# Nanobody substitutions at the surface of an 8-oxo-dGTP diphosphatase

Target, an 8-oxo-dGTP diphosphatase from Micrococcales: MIDVVAAVIEEGGRTLACRRSPERHHGGLWEFPGGKVEPGETPEQALVREIREELAVEIEPLEHFTTVEKGELRLIFIRARLLTDRPTGSTDHDRLRWYLPEQLAGVEWAPSDRIAARLLAD

Starting binder, a 118-residue nanobody: QVKLEESGGGLVQAGGSLRLSCAASGRTFSITANGWFRQTPGKERELVAAILLGVGMTHYADSVKGRFTISRDNAKSTVYLQMNSLKPEDTAVYYCAAFVEGQRERYWGPGTQVTVSS

Here is the predicted structure of the unmutated complex.
């Protein structure tokens, strides 16, 4: 299994979604930001590192939200809170948006993120 | 409830050093992260340094890397910010913050003024 972490970052009742840059696999679809867990890291440590690298913000991991397995991938969704102001850009995303729960169902999610997004909308 | 008090601020010449302290009292066992923020008039507070206790990681704003060091004395529930090679642009009110398990809101100290003269 390859462990991948994704951050469910909430502020003011809204959740951050990030649109993959057009040149990426599934470009133009929305995802929760994150990446692969590296050897020697916990999922929480990987989450902090990935969010720093991609969004240039500091987060604190909170509780586990859900885990989705697909093939050899294990996607671990972890709630997180911002320690800094909101991100204004991303190395891997061309758009950042903050959605209310009722808006999440209308977002075009990457396949791997769809289940987590549906659970948040409920 | 957690209560925070900063100390160690003051006036210093450029190139000098200061050490800020932030003593926590109350339910300190529930603190999961500490941060130092600073604010100049008319601007929002910005994160300067953080220490994440659960994951064992530290963070520094680019503007202070290599000059500032955050540390924590767990036995005293006290967080420090060692500030070296101070510049006039470091002048601000510095606030200590605590992040508590199970709570979304953060706790703030009253702040301590740091003034760096050119």

The site spans a target helix (Glu44, Gln45, Val48, Arg52) and neighboring strands and loops (Glu58, Glu60, Arg81 to Asp85). The binder's CDR2 lies against the helix and target Glu58, CDR1 reaches target Glu60, and CDR3 runs along target Arg81 to Leu83. Residues are numbered sequentially along each chain, not by an antibody scheme.

All structures and outcomes here are computed predictions, not experimental measurements. Every substitution is in the binder, and each variant is compared with its parent, the best design up to that point.

## CDR2 and the target helix

Val55Leu is predicted to reduce affinity. In the parent, binder Val55 rests against target Glu44 and its backbone hydrogen-bonds to target Gln45. The variant cannot be placed reliably on the target, so the longer leucine may fit this spot poorly.

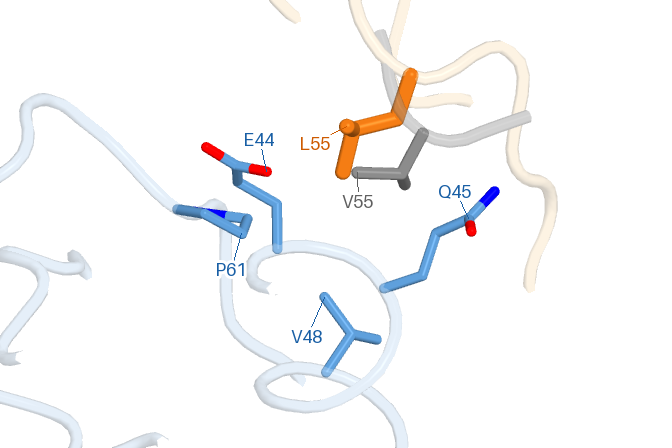
Val55Leu near target Glu44, Gln45, Val48 and Pro61, with the old side chain in gray, the new one in orange and the target's residues in blue. Each close-up shows one of several predicted models, with close polar atoms joined by dashes; the text counts only contacts that most of the models share.

The Leu52Trp variant's predicted binding falls far short of the parent's. Binder Leu52 makes a hydrophobic contact with target Val48, whereas the tryptophan variant has no dependable binding mode. Its large, rigid ring is plausibly hard to accommodate.

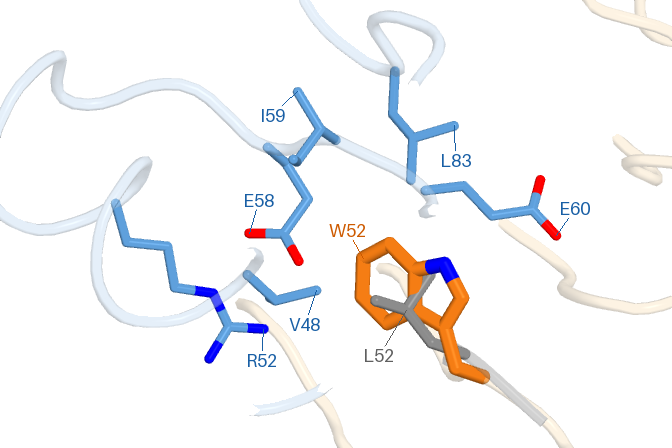
Leu52Trp overlaid on the parent's pose, with target Val48, Arg52, Glu58, Glu60 and Leu83.

Leu52His is computed to be strongly unfavorable, and its position on the target is also uncertain. Histidine is much smaller than tryptophan, so bulk is unlikely to be the whole explanation. A flat, polar ring may be a poor replacement for an aliphatic side chain beside target Val48.

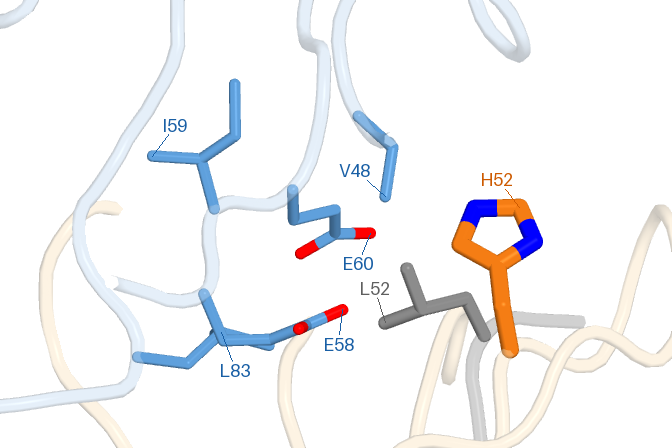
Leu52His overlaid on the parent's pose, with target Val48, Glu58, Glu60 and Leu83.

With Leu52Phe and Met57Glu together, predicted affinity is far lower than the parent's, and no reliable complex emerges. The pair puts another ring at binder position 52 and a charge where binder Met57 lay against target Gln45 and Val48. Either could be responsible.

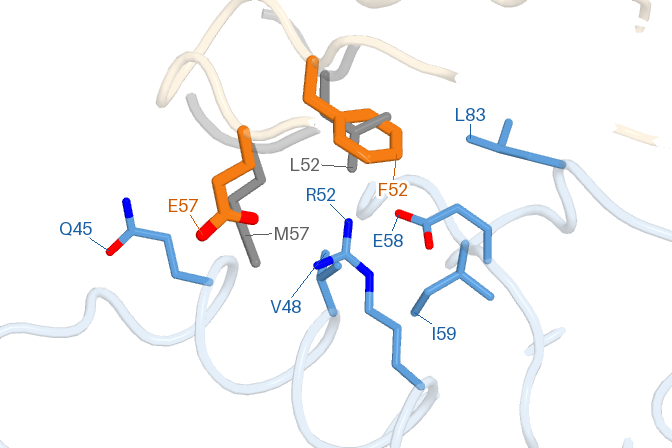
Leu52Phe and Met57Glu overlaid on the parent's pose, with target Gln45, Val48, Arg52 and Glu58.

With Gly54Arg, affinity is expected to rise sharply, and this variant becomes the parent. Neither the glycine nor the arginine holds a persistent contact with the target, although neighboring binder Val55 gains one with target Pro61. The contacts do not explain so large a gain. Arginine may complement the acidic surface at a distance, or replacing glycine may stiffen the loop.

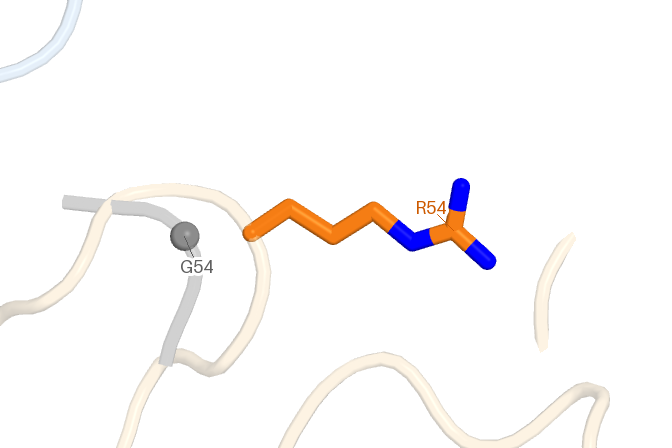
Gly54Arg, with no target residue near enough to be shown.

## Around target Glu60 and Arg81

The form carrying Val55Gln and Phe99Arg is predicted to perform far worse than the parent. Binder Val55 had touched target Glu44 and Pro61, and binder Phe99 had lain across target Arg81 and Leu83. With both hydrophobic side chains replaced by polar ones, the pose is unresolved. Repulsion from target Arg81 may contribute, but the two effects cannot be separated.

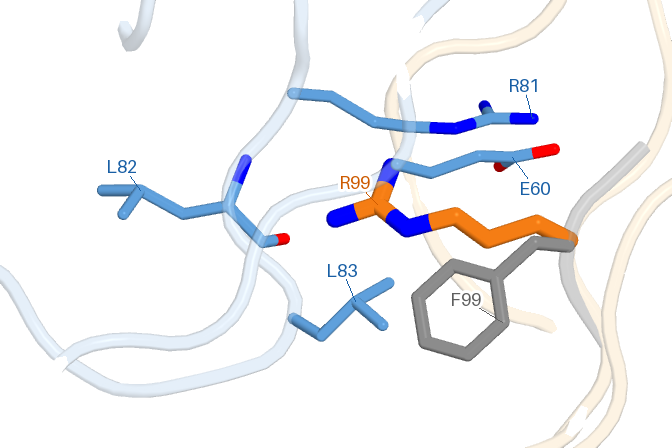
Phe99Arg overlaid on the parent's pose, with target Glu60, Arg81, Leu82 and Leu83.

Thr32Val combined with Ala50Leu is predicted to reduce affinity greatly. Binder Thr32 hydrogen-bonds to target Glu60 and Arg81, while valine, lacking the hydroxyl, only rests against Glu60. Binder Ala50 grazes target Leu83, and the larger leucine meets target Glu58 instead.

Elsewhere, binder Leu47 loses contact with target Glu58 and Thr84, binder Arg54 forms a salt bridge with target Glu60, and binder His59 reaches target Arg52. The lost hydrogen bonds and a shift caused by the leucine are both possible causes.

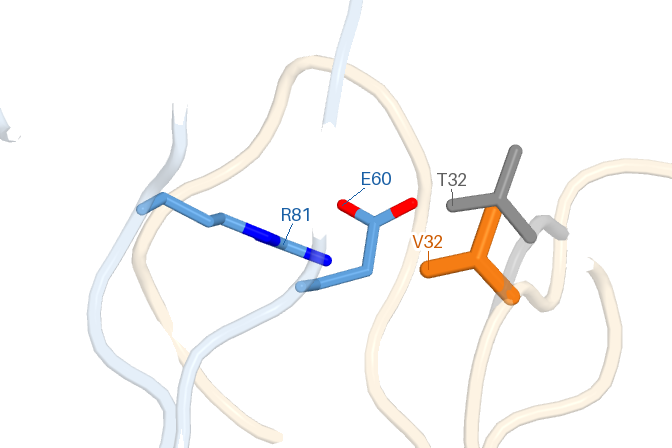
Thr32Val beside target Glu60 and Arg81.

The Phe99Leu variant's computed binding is far weaker than the parent's, with no trustworthy pose. Leucine is still hydrophobic, so the result suggests that target Arg81 and Leu83 call for the broad, flat face of a ring.

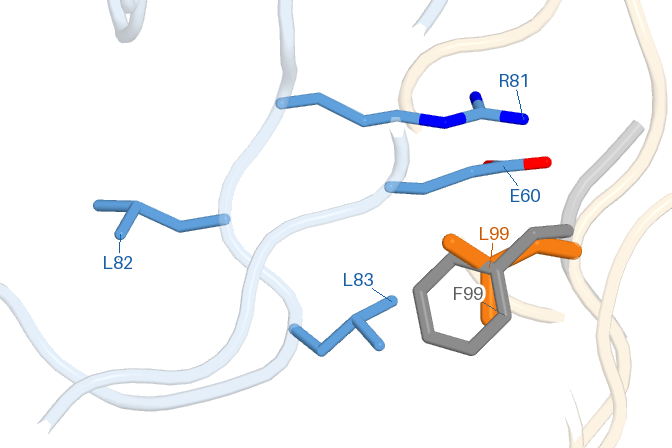
Phe99Leu near target Glu60, Arg81, Leu82 and Leu83.

Arg104Glu has essentially no predicted effect and is not retained. The salt bridge from binder Arg104 to target Glu10 gives way to a hydrogen bond with the backbone of target Gly12, and binder Val55 loses its contact with target Pro61. One polar interaction may roughly offset the other.

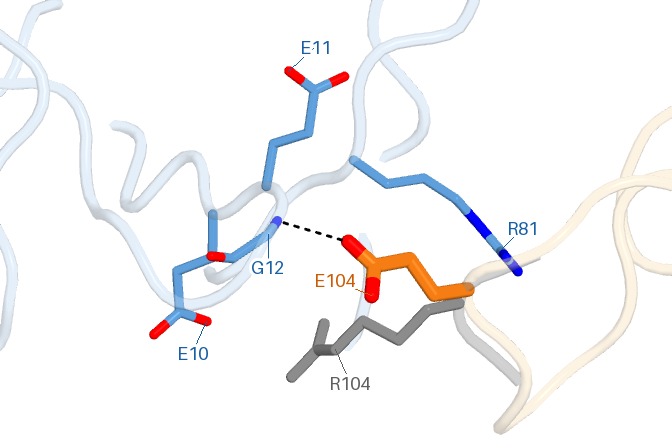
Arg104Glu beside target Glu10, Glu11, Gly12 and Arg81.

## Side chains and backbone in CDR2 and CDR3

The His59Ile variant's predicted affinity is higher than the parent's, and it becomes the new parent, keeping Gly54Arg. Binder His59 both hydrogen-bonds to target Glu58 and lies against it. Isoleucine keeps only the nonpolar contact. An exposed hydrogen bond competes with water and may be worth less here than a good fit along the glutamate's carbon chain.

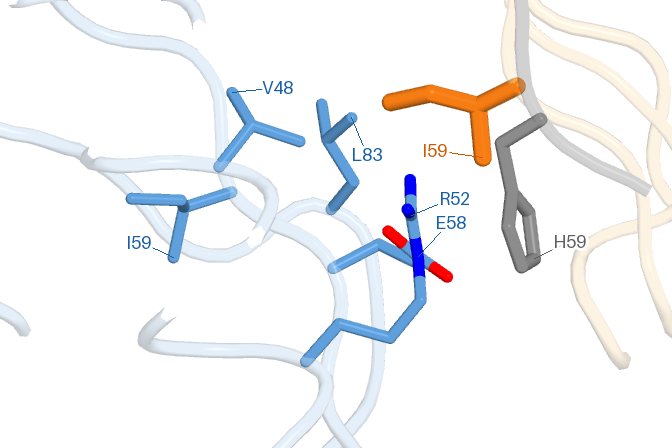
His59Ile with target Val48, Arg52, Glu58 and Leu83.

With Gln103Glu, affinity is expected to stay about the same, and the parent stands. Binder residue 103 hydrogen-bonds to target Arg81 through its backbone both before and after, which probably explains why the added charge matters little.

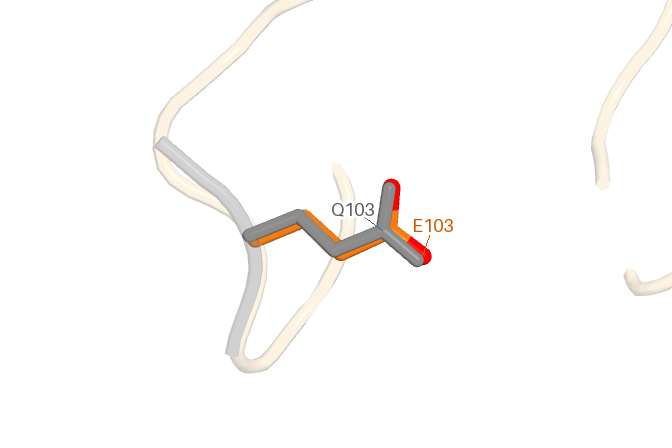
Gln103Glu, with no target residue near enough to be shown.

The Phe99His form is predicted to perform far worse than the parent. Histidine still touches target Arg81 and gains packing and a hydrogen bond with target Glu60, but it leaves target Leu83. Binder Thr32 also loses its hydrogen bond to target Arg81. A smaller, polar ring apparently cannot replace phenylalanine's coverage of the leucine.

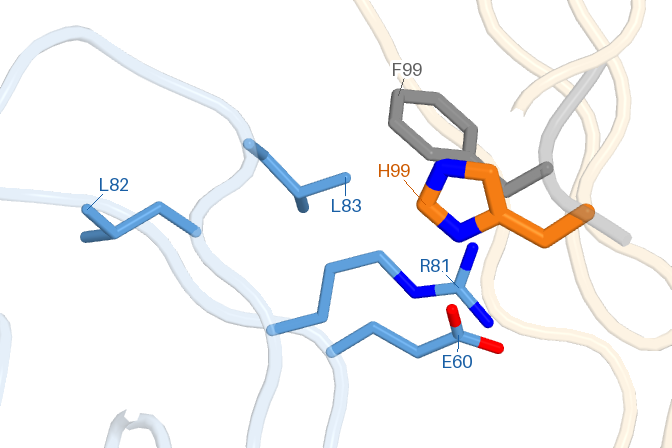
Phe99His near target Glu60, Arg81, Leu82 and Leu83.

Met57Asn is computed to be strongly affinity-reducing. Binder Met57 lies against target Gln45 and Val48, which the shorter, polar asparagine only brushes. This substitution is made alone, and it suggests that the helix needs a long, nonpolar partner.

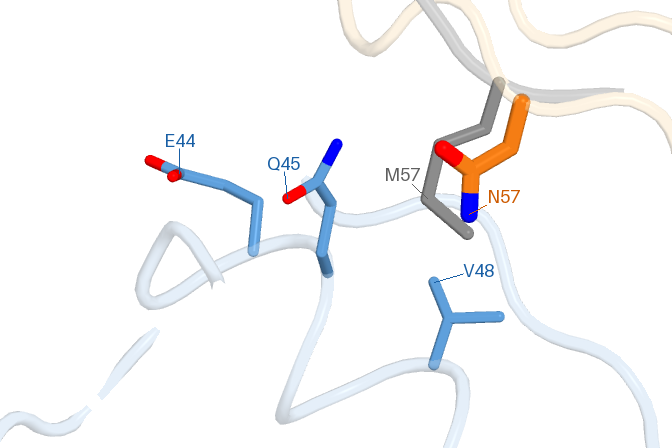
Met57Asn facing target Glu44, Gln45 and Val48.

The Val100Ile variant's predicted binding parallels the parent's, and the substitution is not kept. Binder residue 100 retains its backbone hydrogen bond to target Arg81, and the extra carbon finds no new contact.

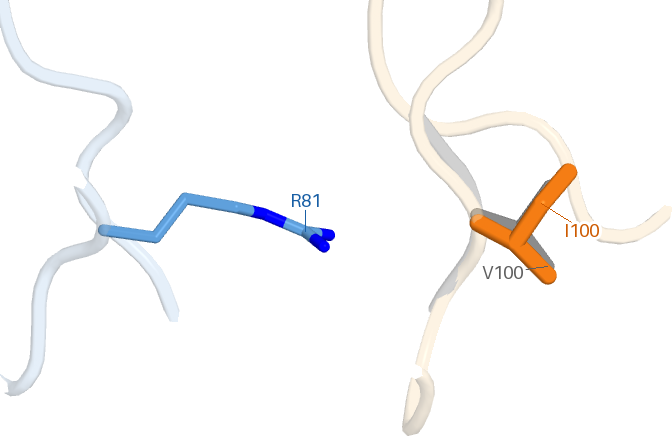
Val100Ile beside target Arg81.

## Around target Leu83

Leu52Ile together with Phe99Tyr has little predicted effect, leaving the parent in place. Binder Leu52 sits against target Glu60 in this parent, and isoleucine does likewise, consistent with a preference for aliphatic side chains. Tyrosine preserves the packing against target Arg81 and Leu83 and adds a hydrogen bond to the Leu83 backbone.

Salt bridges form from binder Arg54 to target Glu44 and from binder Arg106 to target Asp85, and binder Met57 reaches target Glu44. Binder Val55 leaves target Pro61, and Arg106 loses its hydrogen bond to the target Leu82 backbone. These changes appear to balance.

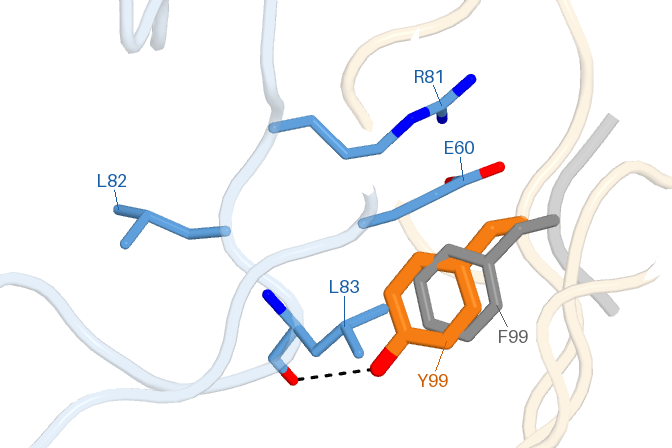
Phe99Tyr near target Glu60, Arg81, Leu82 and Leu83.

With Phe99Tyr and Arg104Glu together, predicted affinity is higher than the parent's, and both are carried forward. Binder Tyr99 gives up the packing on target Arg81 but stays against target Leu83 and hydrogen-bonds to its backbone. Binder Arg104 only skims target Gly12 and Arg81 in this parent, whereas glutamate lies against target Glu11 and hydrogen-bonds to the Gly12 backbone.

Binder Arg106 trades its bond to the target Leu82 backbone for packing on target Thr84 and a salt bridge with target Asp85, and binder Val55 again leaves target Pro61. Each substitution appeared earlier in a neutral variant with a different background, so neither can be credited alone.

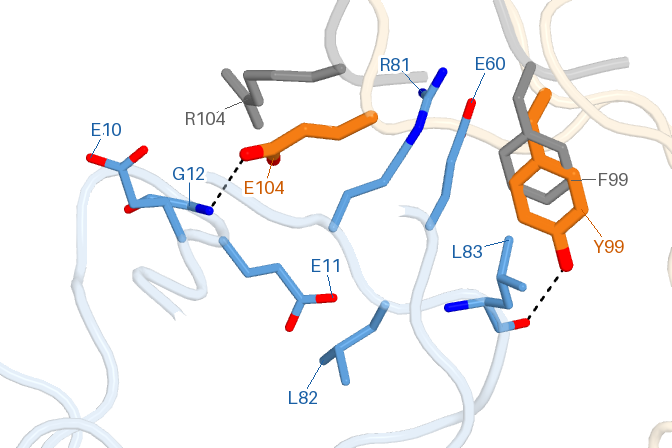
Phe99Tyr and Arg104Glu with target Glu11, Gly12, Arg81 and Leu83.

With Tyr99Lys, affinity is expected to drop steeply, and the parent is retained. Both of the tyrosine's interactions with target Leu83 disappear, and binder Arg106 no longer rests on target Thr84. The lysine lies against target Arg81, bringing positive charges together, which probably compounds the loss of the ring.

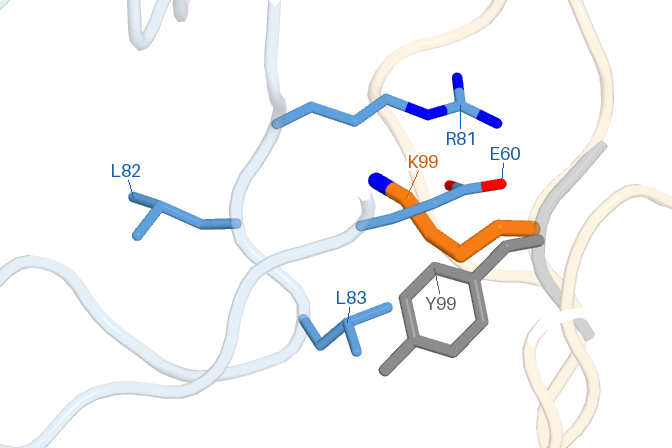
Tyr99Lys near target Glu60, Arg81, Leu82 and Leu83.

## The resulting design

The best design carries Gly54Arg, His59Ile, Phe99Tyr and Arg104Glu. It is predicted to bind far better than the starting nanobody, with a confidently modelled interface.

Final binder: QVKLEESGGGLVQAGGSLRLSCAASGRTFSITANGWFRQTPGKERELVAAILLRVGMTIYADSVKGRFTISRDNAKSTVYLQMNSLKPEDTAVYYCAAYVEGQEERYWGPGTQVTVSS

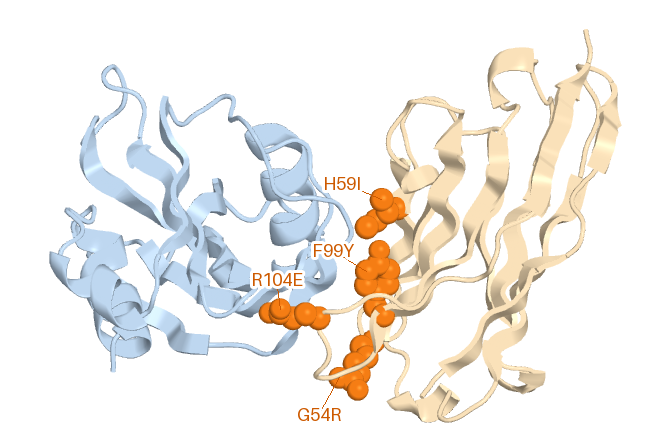
The whole final complex, with the target in pale blue, the binder in pale orange and the side chains that differ from the start as orange spheres.

## What the target favors

The predictions favor a six-membered aromatic ring, phenylalanine or tyrosine, at binder position 99 to cover target Leu83. In CDR2 they favor nonpolar side chains without rings: leucine (or possibly isoleucine) at 52, valine at 55, methionine at 57 against target Gln45 and Val48, and isoleucine at 59 against target Val48 and Glu58. Arginine is strongly favored over glycine at 54, although no steady contact accounts for it.

Polar contacts complete the modelled interface. Binder Thr32 bonds to target Glu60 and Arg81, and binder Arg106 to target Thr84 and Asp85, though neither residue is varied alone. Glutamate at binder position 104 is favored only alongside Tyr99. Binder positions 100 and 103 engage target Arg81 through their backbones and tolerate conservative changes.

The predictions argue against rings at binder position 52, the longer leucine at 55, a short polar residue at 57, and leucine, histidine or a positive charge at 99. They also disfavor combining valine at 32 with leucine at 50.